Scientist: The site on this putative beta-D-galactosidase from Paenibacillus mixes oily and aromatic side chains with glutamines, glutamates and exposed backbone. A binder must cover the nonpolar part without stranding polar groups that water would otherwise satisfy.

The target is: MIVATLEQEERYRHIHPQFMQAFLFLQQTSQAELAEGKYEIDGQQVYALVQEYDTKPEAECGWESHREYIDIQYIVSGREQINYAPLNQLTGGSDYVADKDKINYESSVSPGSSLQLGAGQFAVFFPEDGHQACIRSGQTEHVKKMVIKVKI

The starting minibinder is: YSEERRAEVREMMAEARRALASLFRETGDEKLFRRTANAMKREVMREAKGDAARRAEAEERFSFFIRVFAKNPDNFARLRRQ

Colleague: All the structures and effects here are model predictions, untested by experiment. Initially, the binder's third helix lies against target Leu24, Phe25 and Gln28, while its tail follows the loop and strand around target Tyr39.

Scientist: What does F69M do in the third helix?

Colleague: Predicted binding is much weaker. Binder Phe69 packs against target Phe25, Thr29 and Tyr39, whereas the methionine variant has no reliable placement. A flexible chain may replace the ring poorly in this arrangement.

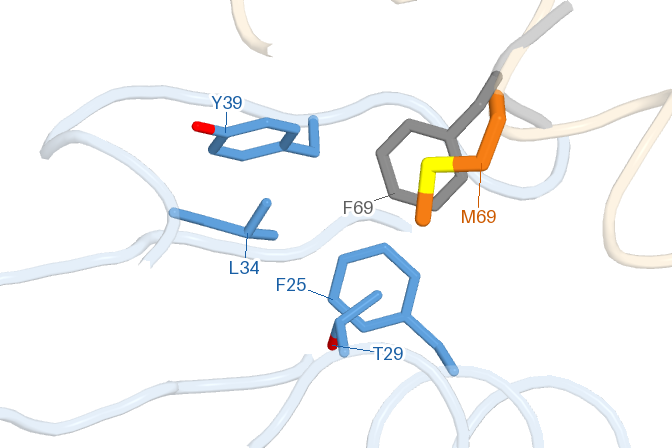
F69M near target Phe25, Thr29, Leu34 and Tyr39, with the old side chain gray, the new one orange and target residues blue. These views use one predicted model apiece and draw its polar contacts as dashes; the discussion ignores those that don't recur across predictions.

Scientist: And F65A+R67K, in the same helix?

Colleague: The calculation strongly disfavors it. Binder Phe65 only grazes target Gln28, while binder Arg67 hydrogen-bonds to target Gln21 and the Ile41 backbone. The variant's docking is uncertain, and either substitution could be responsible.

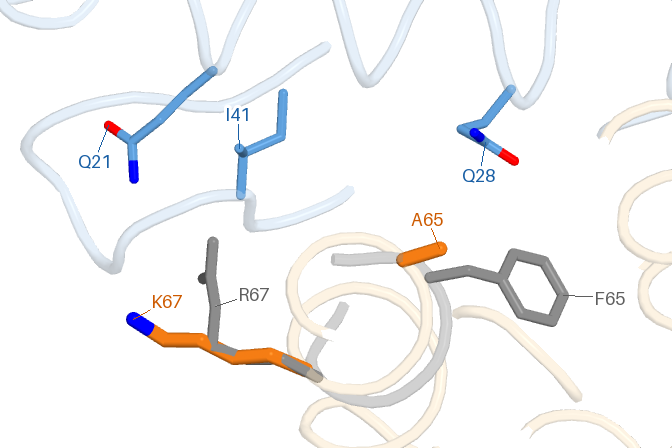
F65A+R67K beside target Gln21, Gln28 and Ile41.

Scientist: What about F65E alone?

Colleague: Predicted affinity is far lower, with no dependable pose. Losing a faint contact with target Gln28 hardly explains that; perhaps the ring supports the binder's own fold.

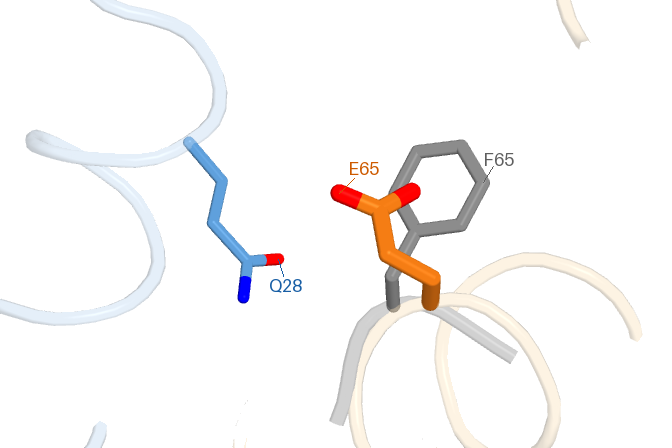
F65E laid onto the earlier design's pose, near target Gln28.

Scientist: How does L79Y fare in the tail?

Colleague: It is computed to be very unfavorable. Binder Leu79 just brushes target Leu34, and tyrosine leaves the complex poorly defined. The contacts offer no clear reason.

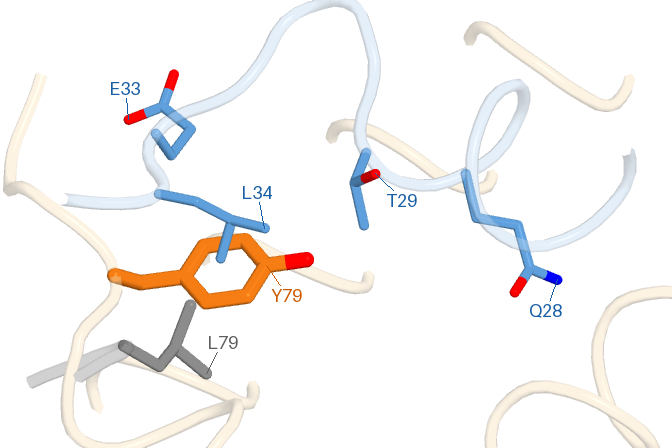
L79Y with target Gln28, Thr29, Glu33 and Leu34.

Scientist: And the step to F69W?

Colleague: It is predicted to weaken binding greatly, and no trustworthy pose emerges. The larger indole may not fit where phenylalanine meets target Phe25, Thr29 and Tyr39.

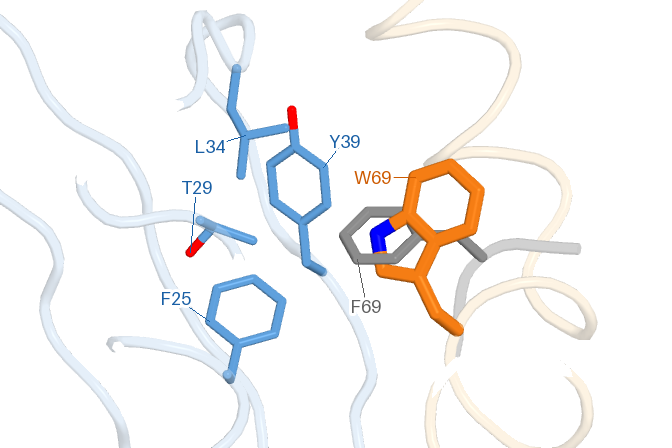
F69W laid onto the earlier design's pose, among target Phe25, Thr29, Leu34 and Tyr39.

Scientist: What happens with R67A?

Colleague: Predicted binding is far weaker, and the placement becomes unreliable. Alanine cannot make arginine's hydrogen bonds to target Gln21 and Ile41, which suggests they help hold the starting pose.

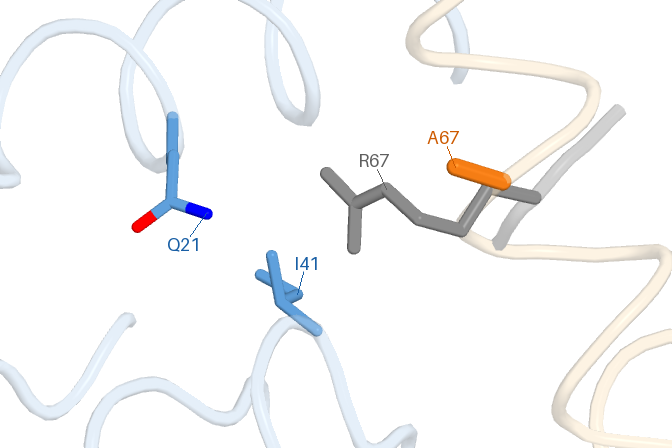
R67A opposite target Gln21 and Ile41.

Scientist: And R67S+L79K?

Colleague: The pair is heavily disfavored by the calculation, without a settled pose. Serine is probably too short to reach arginine's partners, and lysine brings charge to a position beside target Leu34. Their effects cannot be separated.

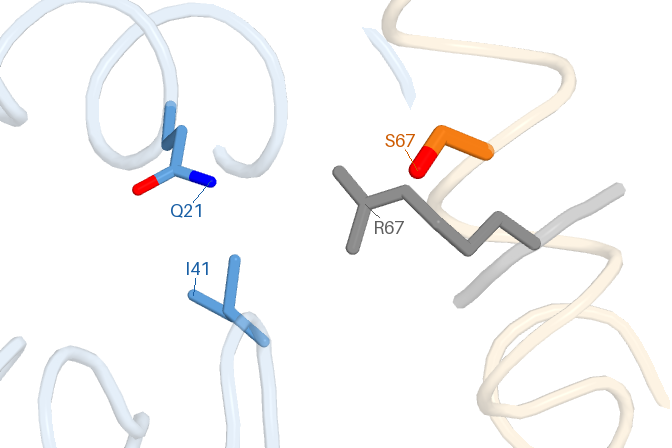
R67S near target Gln21 and Ile41.

Scientist: What does R17A do in the first helix?

Colleague: Predicted affinity is much higher, and this becomes the working design. Binder Arg17 packs against target Gln28 and hydrogen-bonds to its backbone; alanine scarcely reaches it. Binder Arg10 now meets target Gln27, binder Arg18 meets target Gln31, and binder Arg25 hydrogen-bonds to the target's Ala32 backbone. Removing bulk seems to let this helix settle against the target, although binder Glu60 leaves target Leu24 and binder Phe64 leaves target Gln28.

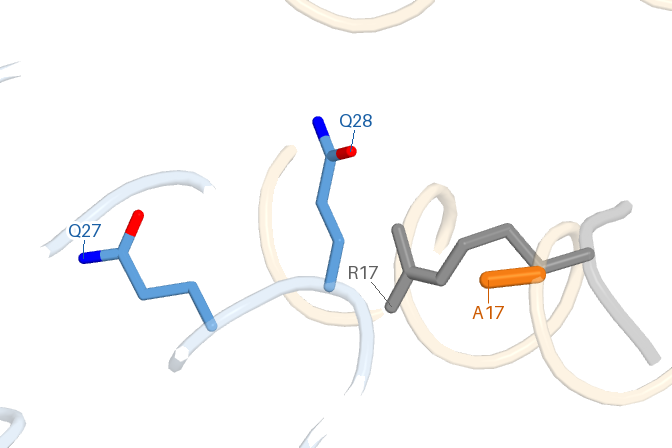
R17A beside target Gln27 and Gln28.

Scientist: On that background, what of R61K+N75D?

Colleague: It is computed to be highly unfavorable, with no credible docking. Binder Arg61, in the third helix, packs on target Leu24 and hydrogen-bonds to target Gln27 and Gln28. Binder Asn75, in the fourth, rests on target Tyr39 and hydrogen-bonds to the Glu40 backbone. Lysine offers fewer donors, and aspartate brings negative charge near a glutamate; either might matter.

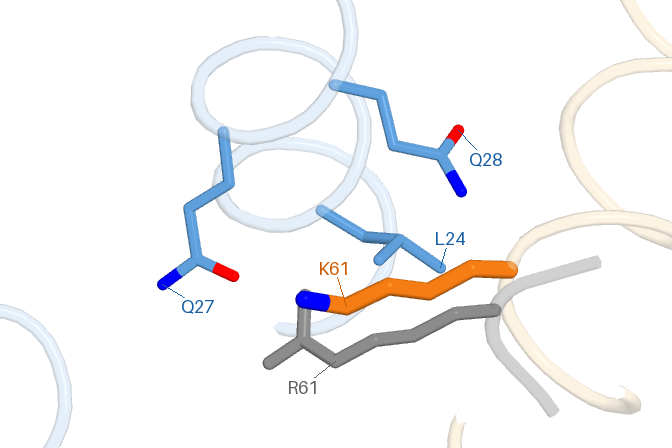
R61K with target Leu24, Gln27 and Gln28.

Scientist: And F64M+N75Y?

Colleague: These substitutions are predicted to weaken binding sharply, leaving the pose in doubt. Binder Phe64, in the third helix, sits against target Gln21, Leu24, Phe25 and Ile41. Methionine lacks its flat face, while tyrosine replaces a small amide with a bulky ring, so the cause is ambiguous.

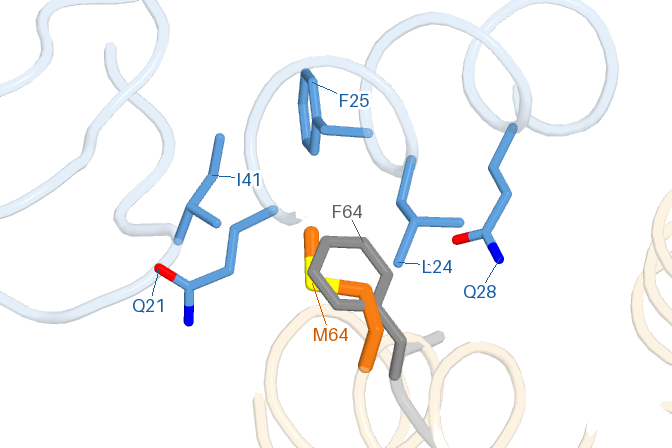
F64M among target Gln21, Leu24, Phe25, Gln28 and Ile41.

Scientist: How about A21V+R61F, spanning the first and third helices?

Colleague: Predicted affinity is lower. Valine packs on target Ala32, which alanine only skims. Phenylalanine packs on target Gln28 and keeps the backbone hydrogen bond, but gives up arginine's contacts with target Leu24 and Gln27. The added packing elsewhere may not repay that loss.

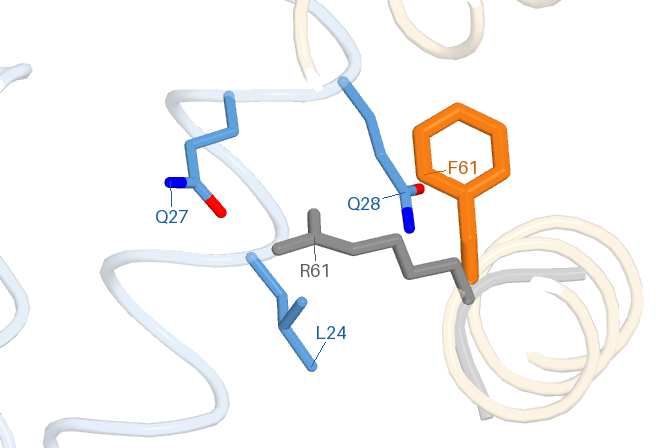
R61F facing target Leu24, Gln27 and Gln28.

Scientist: What does F64I do alone?

Colleague: The calculation disfavors it by a wide margin and finds no convincing pose. Isoleucine is hydrophobic too, but its branched shape probably cannot cover target Leu24, Phe25 and Ile41 as the ring does.

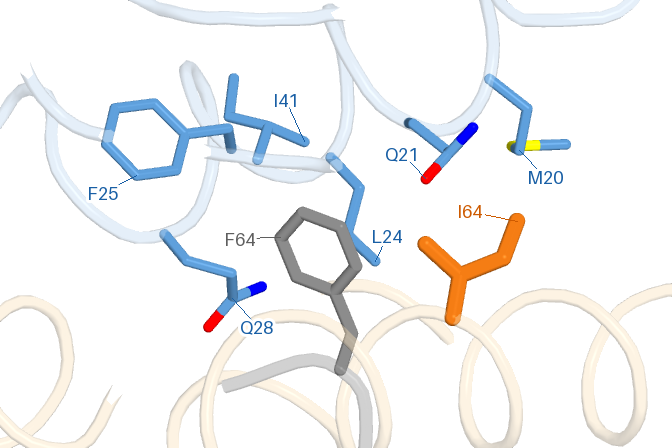
F64I amid target Met20, Gln21, Leu24, Phe25, Gln28 and Ile41.

Scientist: And the step to F69V+N75Q?

Colleague: Predicted binding is much stronger, so both join the working design. The pose shifts. Valine makes no lasting target contact, giving up the ring's packing on target Phe25, Thr29, Leu34 and Tyr39. Glutamine stays on target Tyr39 but hydrogen-bonds to the Glu36 backbone instead of Glu40. Binder Ala17 and Arg61 gain packing on target Gln28, and binder Phe65 on target Thr29, while binder Arg67 loses its hydrogen bonds. Phe69 and those bonds apparently serve the earlier pose, though neither substitution can be credited alone.

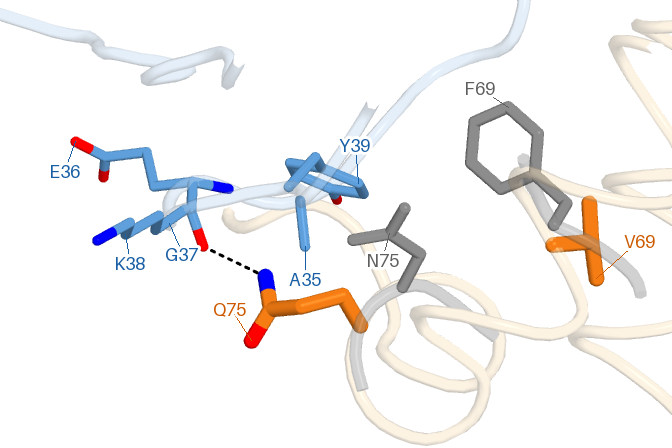
F69V+N75Q with the old binder laid onto the new pose, showing target Ala35 through Tyr39.

Scientist: From there, what about F64L+L79G?

Colleague: It is computed to be strongly unfavorable. Leucine keeps target Leu24 but loses Gln21, Phe25 and Ile41. Glycine gives up a slight touch on target Ala35 and may loosen the tail. Binder Lys71, Gln75 and Arg80 also lose contacts, so both substitutions are suspect.

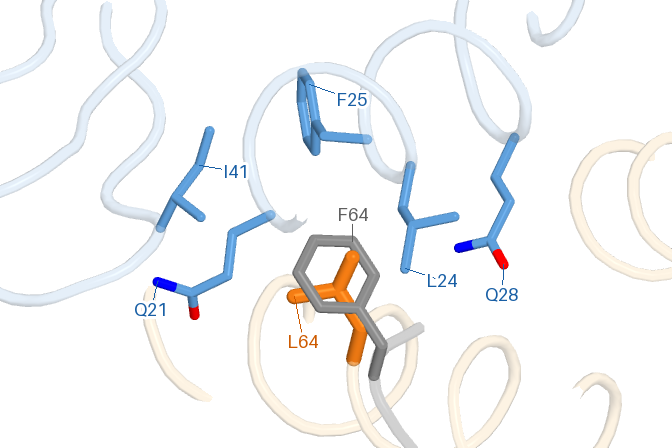
F64L against target Gln21, Leu24, Phe25, Gln28 and Ile41.

Scientist: And A21L+L79F?

Colleague: The calculation favors it, and both carry into the working design. Leucine lightly touches target Leu34 as well as Ala32, while phenylalanine, like its predecessor, only grazes target Ala35. Binder Phe76 gains packing on target Phe25, though binder Ala17 and Phe65 lose theirs. The benefit may be indirect and cannot be assigned to either substitution.

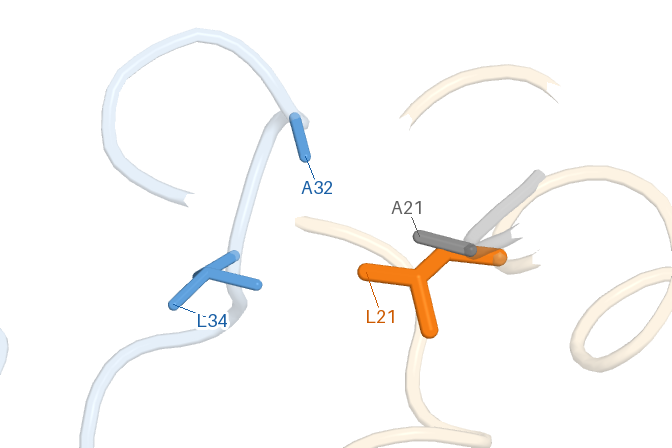
A21L beside target Ala32 and Leu34.

Scientist: What does F64W do?

Colleague: Predicted affinity is essentially unchanged, so the working design keeps phenylalanine. Tryptophan retains target Gln21, Leu24 and Phe25, adds a hydrogen bond to Gln21, and trades Ile41 for Gln28. Either aromatic face seems adequate.

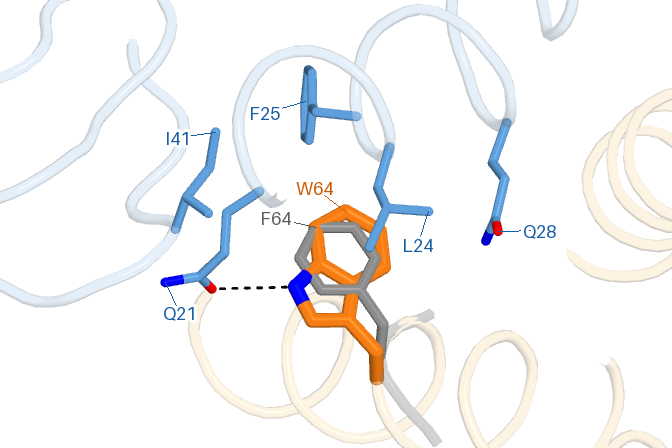
F64W among target Gln21, Leu24, Phe25, Gln28 and Ile41.

Scientist: Which design is best overall?

Colleague: The one carrying R17A+A21L+F69V+N75Q+L79F, with a confidently modelled interface and much stronger predicted binding than the start.

Its sequence is: YSEERRAEVREMMAEAARALLSLFRETGDEKLFRRTANAMKREVMREAKGDAARRAEAEERFSFFIRVVAKNPDQFARFRRQ

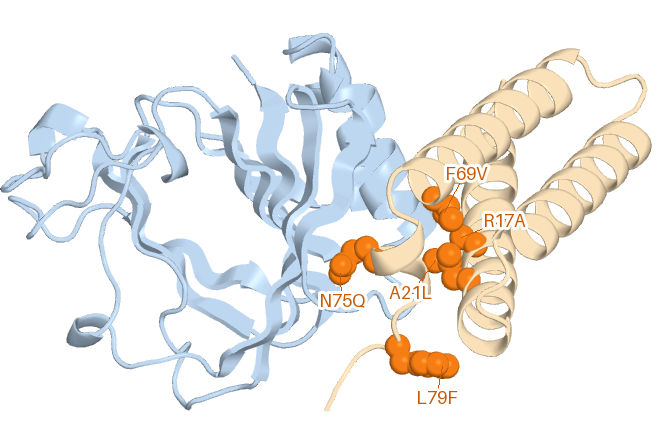
The final complex, target pale blue and binder pale orange, with side chains that differ from the start as orange spheres.

Scientist: So what does this target want from a binder?

Colleague: The predictions favor a nonpolar center, with an aromatic ring at binder position 64 against target Leu24 and Phe25, supported by binder Val68 and Phe76 on that same Phe25.

Around it, they favor polar side chains that reach the target's amides and exposed backbone. Binder Arg61 hydrogen-bonds to target Gln27, binder Arg25 to the target's Ala32 and Glu33 backbone, binder Asn72 to that of target Glu40, and binder Gln75 and Arg78 to that of target Glu36. Positive charges complement the acidic rim, pairing binder Arg6 with target Glu10, binder Lys71 with target Glu40, and binder Arg80 with target Glu33 and Glu52.

On the binder, alanine is favored over arginine at 17. Val69 with Gln75, and Leu21 with Phe79, are supported only as pairs. The predictions argue against aliphatic replacements at 64 and, in the starting pose, against glutamate at 65, alanine at 67, methionine or tryptophan at 69, and tyrosine at 79.